Researcher: The target is a PIN domain-containing protein from Verrucomicrobiae, possibly just one domain of it, and the binder is a nanobody, numbered sequentially along its chain.

Target sequence: MKPYFDTSVLIKSYVMEPRSEEAIENINQAGTGFPISHITTLEMTNALQLKVFRNEISQQVASRYLRAFESDIESGYIYYPPHDIGSIFLRAQKLSLDHSTTLGSRSLDILHVASALEFGCDTLITFDQKQERLAKEAGLQTH

Starting nanobody: EVQLVESGGGVVQPGGSLRLSCVASRINVGYRIMAWYRQTPGNQRDWLATISIDDETKYADSVKGRFTVSRDNAKNTVYLQMNSLRPEDTALYYCRDLIRNYWGQGTLVTVSS

Predicted structure:
């Protein structure tokens, strides 16, 4: 299995909240490291900063979570595969044309699916039902 | 290579106390979700306690109020303080890095009169 984890799953493996046990189980089942996109890094960073804005955590705690994520990248456990960013966006446009009128998919959700396909992933793991449906239509397995 | 090494197990009488240590190498325990488990022969490993990246702790009902998980980031060590030990606490105790699914080799705790 070559999984792509959406940010909705990945963040719950660092920040303990509802469904974190499920997120960790899915990541453990990969058995090895897994790819992410730079969109993932933006979304992880921004989700943590928004928790600070909403007064759910301090900036110091948010920085600890982000440092934990960065250390997984530095170790190579999580990695950025080589790719053509233009190819991802063209693939995302095609997915939108093919599916958005029926699925109502949002642009960032589409970009994750396009990235998974471009990286040669066979599975997309997400807690977002719309993204899950798009992944299935695009030929990815889901859990 | 990440290594987790548990220590501090031993033989203790009912009502006694022990402190287990888990020394980590090649990871920083301050940036990890760390957990303690135990296993009796013929059974699956049972979750006991978790300390998350923000230092929040959670405990299994069977040990709540008796066991305390903590860490010392300067020593890169996670602790399990076990008080009011009972014969049913006899087990092999493991620490775990939850995300990367790394386990130590375990330390044996025997509670017997």
């Amino acid at each position: 299995m070559k999984p792509y984890f959406d940010t909705s799953v990945l963040i719950k493996s660092y920040v303990m909240e509802p469904r974190s046990e499920e997120a960790i189980e899915n990541i453990n089942q990969a058995g090895t490291g897994f790819p992410i996109s730079h969109i993932t890094t933006l979304e992880m960073t921004n989700a943590l900063q928004l928790k600070v804005f909403r007064n759910e955590i301090s900036q110091q705690v948010a920085s600890r979570y982000l440092r934990a994520f960065e250390s997984d990248i530095e170790s190579g456990y999580i990695y950025y595969p080589p790719h053509d960013i233009g190819s991802i966006f063209l693939r995302a446009q095609k997915l939108s044309l093919d599916h958005s009128t029926t699925l109502g998919s949002r642009s960032l959700d589409i970009l994750h699916v396009a990235s998974a396909l471009e990286f040669g992933c066979d599975t997309l793991i997400t807690f977002d039902q719309k993204q899950e449906r798009l992944a299935k239509e695009a030929g990815l397995q889901t859990h | 290579e990440v290594q987790l090494v548990e220590s501090g197990g031993g033989v203790v009488q009912p009502g006694g106390s022990l402190r287990l240590s888990c020394v980590a190498s090649r990871i920083n325990v301050g940036y990890r979700i760390m957990a303690w488990y135990r296993q009796t022969p013929g059974n699956q490993r049972d979750w006991l306690a978790t300390i998350s990246i923000d230092d929040e702790t959670k405990y299994a009902d069977s040990v709540k109020g008796r066991f305390t998980v903590s860490r010392d980031n300067a020593k890169n060590t996670v602790y399990l303080q076990m008080n009011s030990l009972r014969p049913e606490d006899t087990a092999l105790y493991y620490c775990r890095d939850l995300i990367r699914n790394y386990w130590g080799q375990g330390t044996l705790v025997t509670v017997s009169s």

Modeller: Every structure and binding outcome here comes from computation, not from experimental measurement.

Researcher: With serine 52 to aspartate in CDR2, is the nanobody predicted to hold onto the target as well as before?

Modeller: No, far less well. Ser52 only grazes the target's Met16, and with aspartate the complex has no reliable modelled arrangement. A charge beside that nonpolar side chain may be costly, but there are no new contacts to confirm this. The starting design remains the current lead.

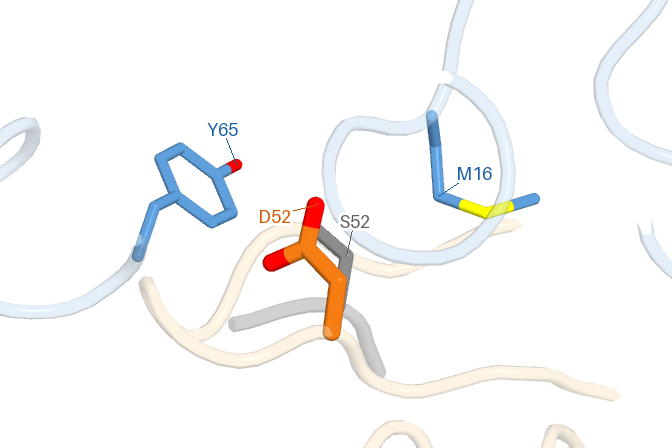
Serine 52 to aspartate near Met16 and Tyr65, with the old side chain in gray, the new in orange and target residues in blue. Only one of the repeated predictions is pictured each time, with dashes for its possible hydrogen bonds; only those that persist from model to model count as bonds in the text.

Researcher: Would you expect asparagine 101 to leucine, in CDR3, to loosen the hold?

Modeller: Yes, the predicted hold loosens, so Asn101 stays. Either side chain rests against the target's Asn28. With leucine, though, the binder's Ile99 loses its backbone hydrogen bond to Asn28, and its Arg100 loses a hydrogen bond to the target's Ser75. The change seems to unsettle the neighbouring part of the loop.

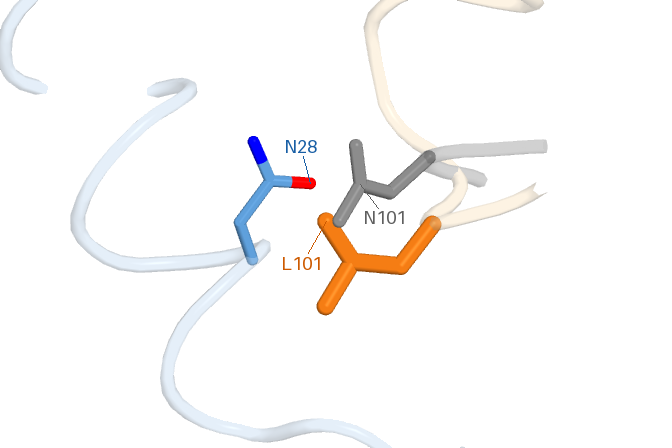
Asparagine 101 to leucine beside the target's Asn28.

Researcher: True or false: isoleucine 99 to leucine, also in CDR3, would favor binding.

Modeller: True, in the prediction, and this variant becomes the current lead. Ile99 lies against the target's Ser13, whereas leucine meets its Tyr14 and Ile27. The backbone hydrogen bond to Asn28 survives, and another forms to the target's Tyr77. The two side chains are equal in size, so branching farther from the backbone probably fits this hydrophobic spot better.

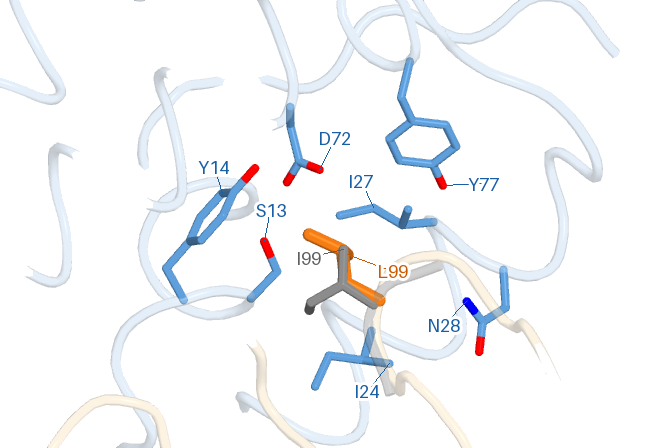
Isoleucine 99 to leucine among the target's Ser13, Tyr14, Ile27, Asn28 and Tyr77.

Researcher: Next door, does the leucine 98 to tyrosine variant hold on as well as the current lead?

Modeller: No, its computed hold is weaker, and Leu98 is kept. Both residues touch the target's Ile24, but tyrosine gives up the backbone hydrogen bond to Asn28. Accommodating the ring may pull the backbone out of position, with no new contact in return.

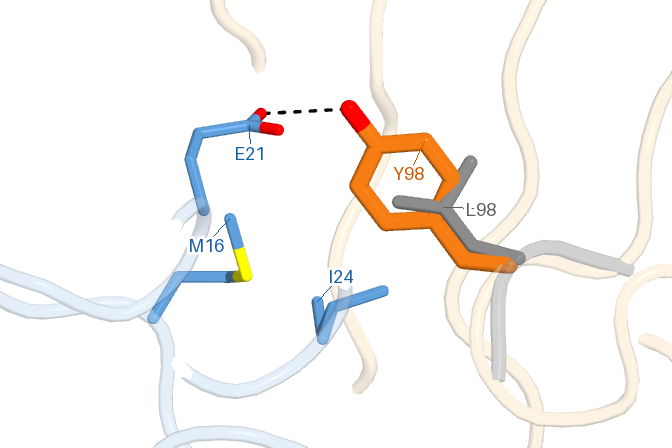
Leucine 98 to tyrosine near the target's Met16, Glu21 and Ile24.

Researcher: Would you expect leucine 99 to tyrosine to weaken the grip?

Modeller: Yes, the predicted grip is much weaker, so leucine stays. Tyrosine touches more of the target, adding Ser13, Asp72 and Tyr77, and hydrogen bonds to Tyr14. But its backbone bonds to Asn28 and Tyr77 are gone. The binder's Arg96 also loses its hydrogen bond to Asn28, and its Tyr31 leaves the target's Arg64. The long, polar-tipped ring probably fits only at the expense of the surrounding interface.

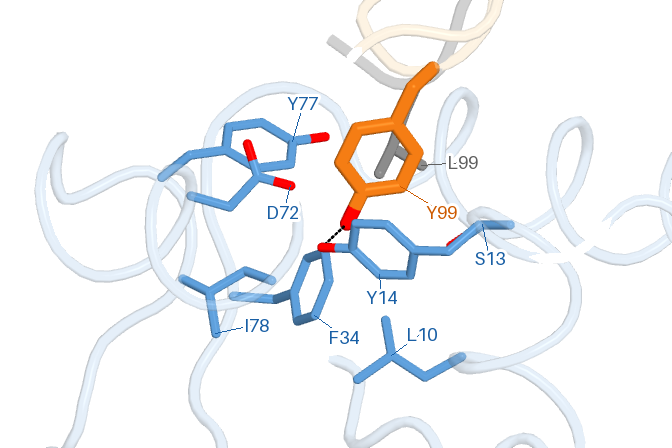
Leucine 99 to tyrosine among the target's Ser13, Tyr14, Phe34, Asp72 and Tyr77.

Researcher: True or false: leucine 99 to phenylalanine would favor binding relative to the current lead.

Modeller: False; predicted binding is about the same, and the lead is unchanged. The ring keeps the target's Tyr14 and Ile27 and reaches Leu10, Ser13, Phe34, Asp72, Tyr77 and Ile78. The backbone bond to Asn28 remains, while that to Tyr77 goes. Elsewhere, the binder's Asp54 gains contact with the target's Val61. The wider packing brings no net benefit, but the comparison suggests that tyrosine's hydroxyl is a liability here.

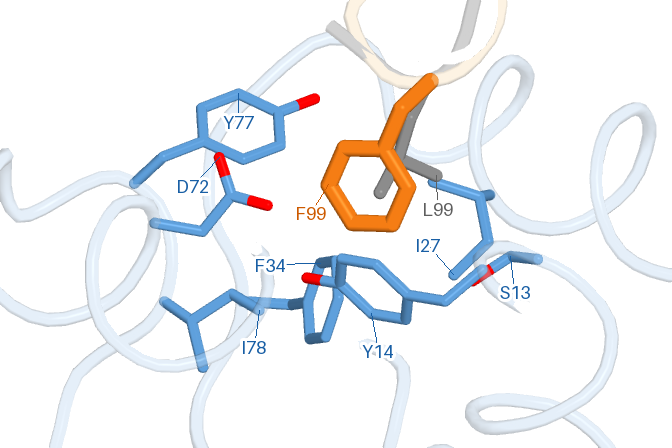
Leucine 99 to phenylalanine among the target's Tyr14, Ile27, Phe34, Tyr77 and Ile78.

Researcher: In CDR1, does the tyrosine 31 to glutamate variant hold on as well?

Modeller: Yes, about as well in the model, and the lead keeps tyrosine. Tyr31 lies along a target helix, against Arg64, Arg67 and Ala68. Glutamate keeps Ala68, forms a salt bridge with Arg67 and hydrogen bonds to Ser71. These polar contacts appear to make up for the lost ring.

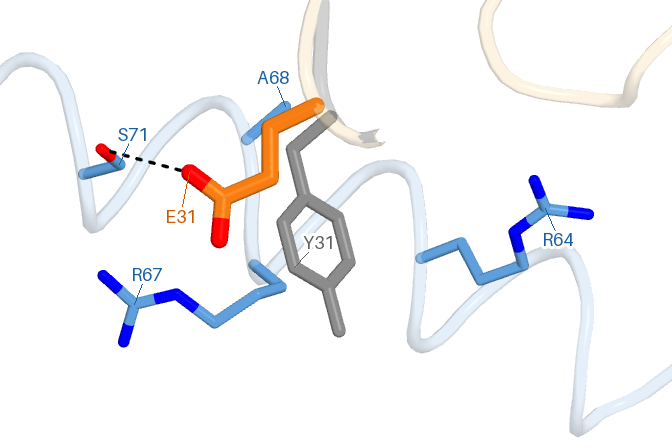
Tyrosine 31 to glutamate beside the target's Arg64, Arg67, Ala68 and Ser71.

Researcher: Would you expect arginine 100 to isoleucine, in CDR3, to loosen the hold?

Modeller: Yes, it is predicted to loosen, and it is not adopted. Arg100 forms a salt bridge with the target's Asp72 and leans on Tyr77. Isoleucine does neither, making only a backbone hydrogen bond to Asn28. The binder's Tyr31 and Ile53 also stop packing against the target's Arg64, and Leu99 leaves Tyr14. Isoleucine is probably too short for this site, and its side chain offers Asp72 no polar partner.

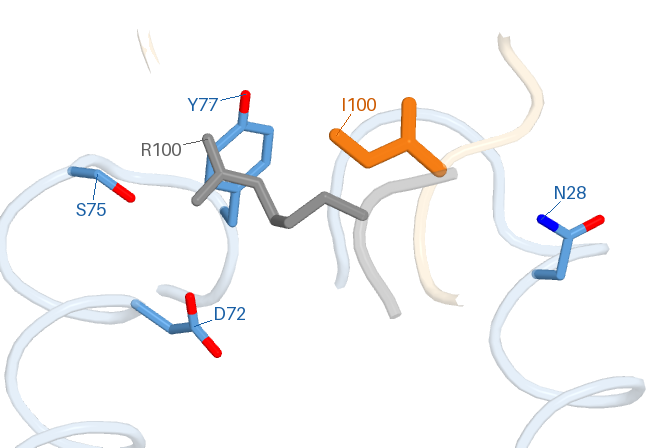
Arginine 100 to isoleucine near the target's Asn28, Asp72, Ser75 and Tyr77.

Researcher: True or false: arginine 100 to tryptophan would favor binding.

Modeller: True, as modelled, and the current lead now carries Leu99 and Trp100. The salt bridge gives way to a hydrogen bond with the target's Asp72, while the rings settle against Ile27, Thr32, Phe34, Tyr77 and Ile78. The binder's Tyr102 now touches and hydrogen bonds to Tyr77. Leu99 loses its backbone bond to Tyr77 but gains the target's Ser13, and the binder's Tyr31 leaves Arg64. Tryptophan probably suits this site because it covers a hydrophobic patch while still donating a hydrogen bond to the acid.

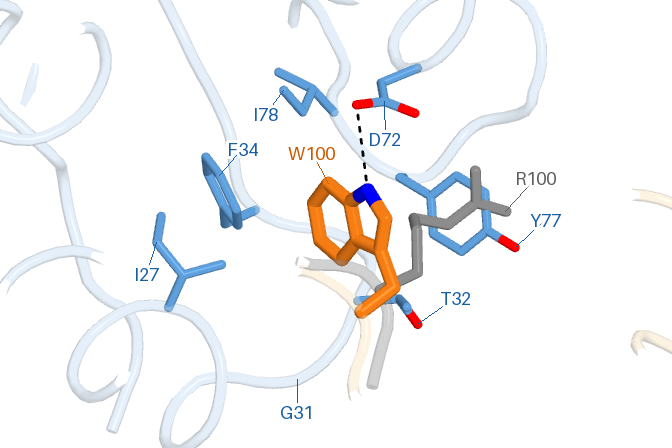
Arginine 100 to tryptophan among the target's Ile27, Thr32, Phe34, Asp72, Tyr77 and Ile78.

Researcher: Does the isoleucine 53 to glycine variant, in CDR2, hold on as well as this lead?

Modeller: No, its predicted hold is far weaker, so Ile53 stays. Isoleucine nestles against the target's Tyr14, Arg64 and Tyr65. Glycine retains only the backbone hydrogen bond to Arg64. The binder's Gly30 adds a backbone bond to that arginine, while Leu99 loses the target's Ser13. Backbone bonds apparently cannot replace the hydrophobic filling.

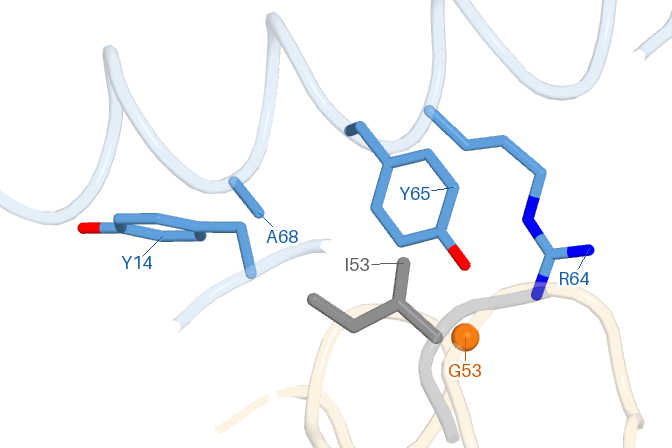
Isoleucine 53 to glycine near the target's Tyr14, Arg64, Tyr65 and Ala68.

Researcher: Would you expect aspartate 55 to glutamate, in the same loop, to loosen the hold?

Modeller: No, the computed hold is essentially unchanged, and Asp55 remains. Both acids form a salt bridge with the target's Arg64. With glutamate, the binder's framework Arg71 no longer sits close to that like charge, though this brings no clear gain. The acid's length seems to matter little.

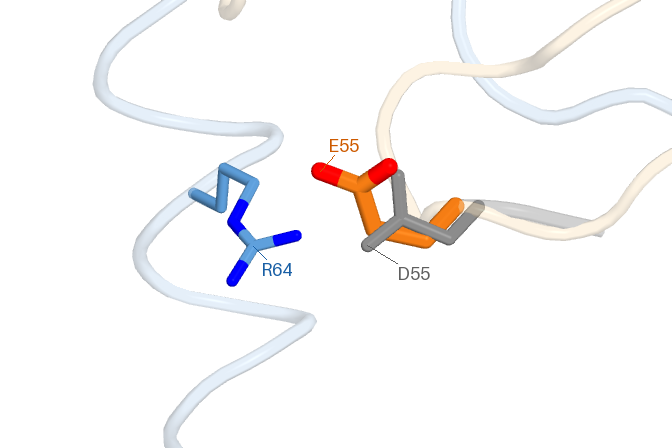
Aspartate 55 to glutamate beside the target's Arg64.

Researcher: True or false: aspartate 54 to tryptophan, also in CDR2, would favor binding.

Modeller: False; it strongly disfavors predicted binding and is dropped. Asp54 rests on the target's Tyr65 and hydrogen bonds to it. With tryptophan, the nanobody cannot be placed on the target with confidence. Crowding against that helix and losing the hydrogen bond are plausible causes, but both are guesses.

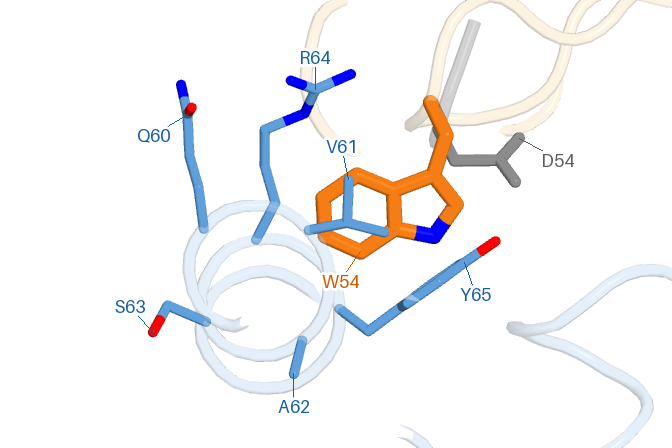
Aspartate 54 to tryptophan, laid onto the earlier design's pose, near the target's Val61, Arg64 and Tyr65.

Researcher: With Trp100 in place, does the leucine 99 to tyrosine variant hold on as well as the current lead?

Modeller: No, it is again predicted to hold far less well, and leucine stays. Tyrosine keeps leucine's contacts with the target's Ser13, Tyr14 and Ile27 and the backbone bond to Asn28, and it adds a hydrogen bond to Tyr14. The binder's Trp100, however, comes away from Ile27. That loss alone hardly explains so large a drop; fitting the hydroxyl into a tight space may also be costly.

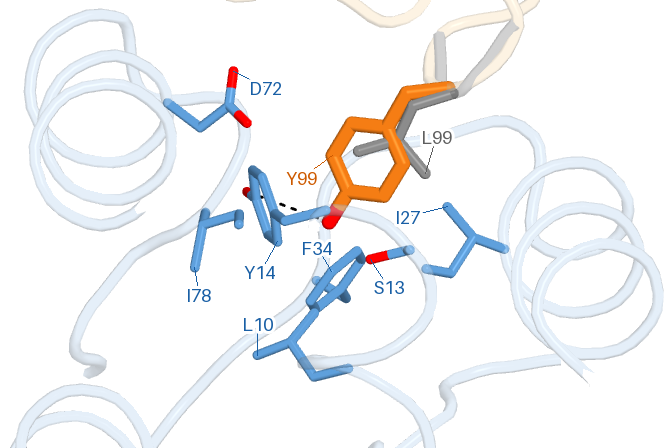
Leucine 99 to tyrosine near the target's Leu10, Ser13, Tyr14 and Ile27.

Researcher: Would you expect arginine 96 to phenylalanine, at the start of CDR3, to weaken the grip?

Modeller: Yes, the modelled grip weakens, so Arg96 is retained. Arginine hydrogen bonds to the target's Asn28, whereas phenylalanine finds no lasting contact with the target. This position probably needs a long, polar side chain to reach that amide.

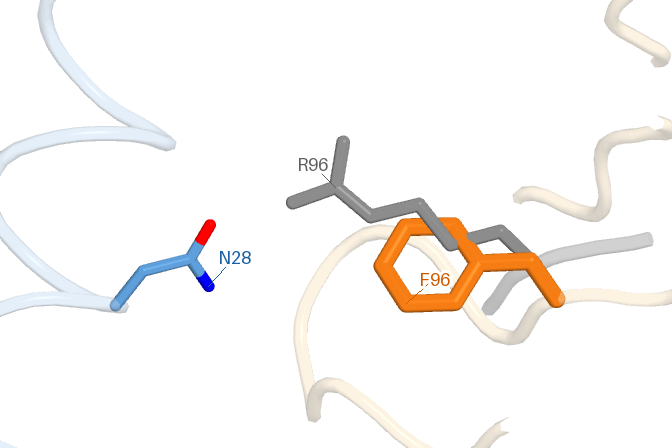
Arginine 96 to phenylalanine near the target's Asn28.

Researcher: True or false: leucine 99 to phenylalanine would favor binding now that Trp100 is present.

Modeller: False; this time it disfavors predicted binding, and the lead stands. Like leucine, phenylalanine touches the target's Ser13, Tyr14 and Ile27 and keeps the backbone bond to Asn28, but the binder's Trp100 loses Ile27. Beside Arg100, this change is neutral and the ring reaches the target's Phe34 and Ile78. Tryptophan now covers those residues, so the two rings likely compete for space.

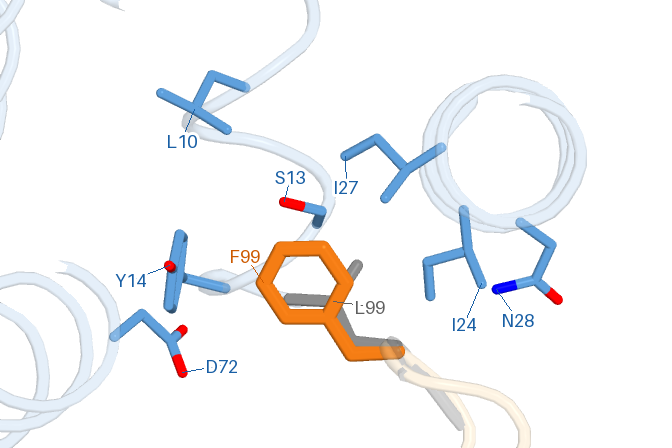
Leucine 99 to phenylalanine among the target's Ser13, Tyr14, Ile27 and Asn28.

Researcher: Back in CDR1, does the tyrosine 31 to histidine variant hold on as well?

Modeller: Yes, about equally well by prediction, so Tyr31 remains. Histidine keeps tyrosine's contacts with the target's Arg67 and Ala68, and it also touches and hydrogen bonds to Ser71. The binder's Ile53 picks up Ala68 too. Together with the glutamate result, this suggests a tolerant position where an added hydrogen bond earns little.

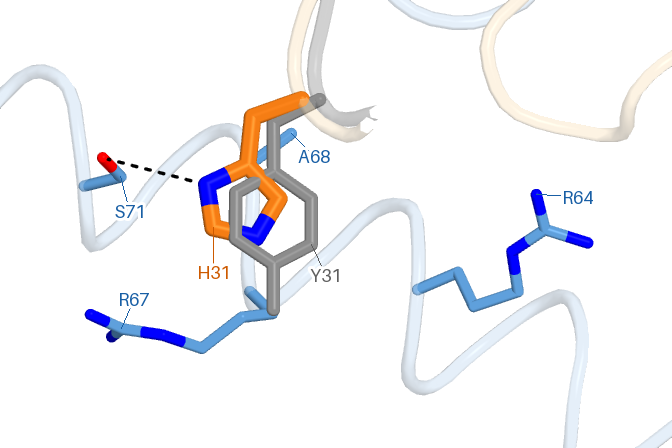
Tyrosine 31 to histidine beside the target's Arg67, Ala68 and Ser71.

Researcher: Would you expect isoleucine 53 to tyrosine to loosen the hold?

Modeller: Yes, the predicted hold is much looser, and isoleucine is kept. Tyrosine still meets the target's Tyr14 and Tyr65 and adds Ala68, but it loses both the packing and the backbone hydrogen bond with Arg64. The site appears selective for size: glycine leaves it empty, while tyrosine may push the loop away.

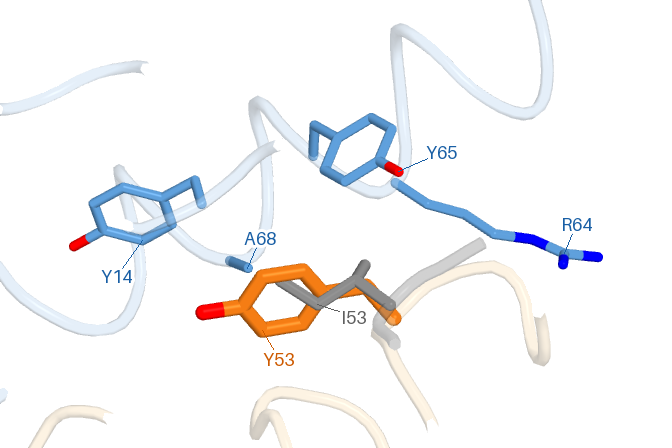
Isoleucine 53 to tyrosine among the target's Tyr14, Arg64, Tyr65 and Ala68.

Researcher: True or false: leucine 99 to tryptophan would favor binding.

Modeller: False; predicted binding is far worse, and Leu99 stays. Trp99 keeps leucine's contacts, hydrogen bonds to the backbone of the target's Ser13, and reaches Phe34 and Asp72. The binder's Tyr31 also gains the target's Ser71. But Trp100 loses Ile27, Phe34 and its hydrogen bond to Asp72. The new tryptophan seems to displace its neighbour from contacts it already makes well.

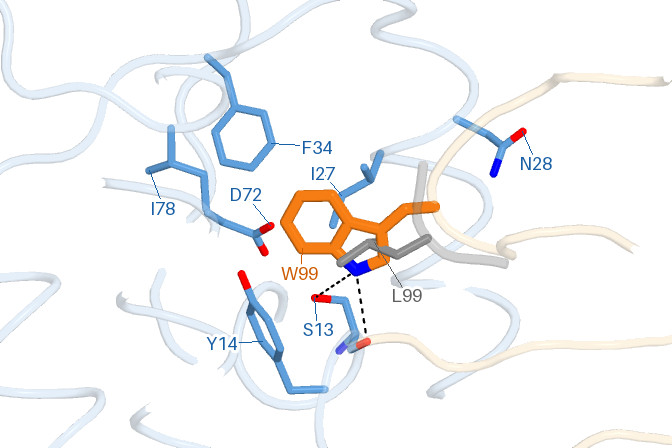
Leucine 99 to tryptophan among the target's Ser13, Tyr14, Ile27, Phe34 and Asp72.

Researcher: Which design comes out best overall?

Modeller: The one combining isoleucine 99 to leucine with arginine 100 to tryptophan. It is predicted to bind far better than the starting nanobody, and its interface is modelled with confidence.

Its sequence is: EVQLVESGGGVVQPGGSLRLSCVASRINVGYRIMAWYRQTPGNQRDWLATISIDDETKYADSVKGRFTVSRDNAKNTVYLQMNSLRPEDTALYYCRDLLWNYWGQGTLVTVSS

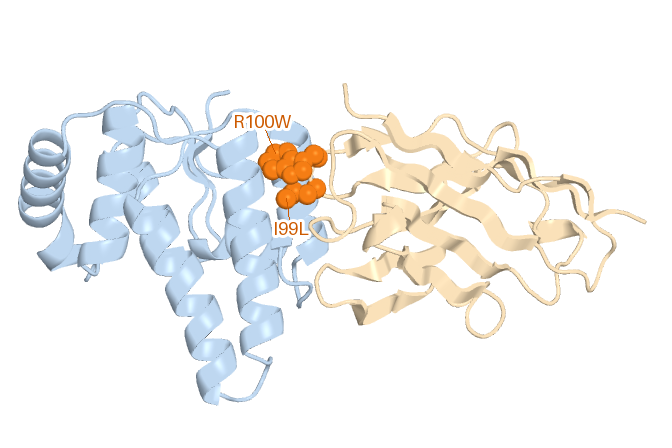
The whole final complex, with the target pale blue, the binder pale orange and the side chains that differ from the start as orange spheres.

Researcher: What does this target want from a binder?

Modeller: In CDR3, the predictions favor leucine at 99 against the target's Ser13, Tyr14 and Ile27, beside tryptophan at 100, which covers the patch around Phe34, Tyr77 and Ile78 and hydrogen bonds to Asp72. They also favor surrounding the target's Asn28 with the binder's Arg96, Asn101 and the backbone of Leu98 and Leu99.

In CDR2, they favor a medium-sized hydrophobic side chain at 53, as isoleucine provides, between the target's Tyr14 and Tyr65. Aspartate at 54 pairs with Tyr65, and either acid at 55 pairs with Arg64. In CDR1, position 31 accepts tyrosine, glutamate or histidine. The binder's Arg32 forms a salt bridge with the target's Asp72, and its Ile33 rests on Tyr14 and Met16, though no variant probes either.

The predictions disfavor aspartate at 52, glycine or tyrosine at 53, tryptophan at 54, phenylalanine at 96, tyrosine at 98, isoleucine at 100 and leucine at 101. They also disfavor aromatic rings at 99 beside Trp100, where a bigger side chain appears to cost its neighbour more than it gains.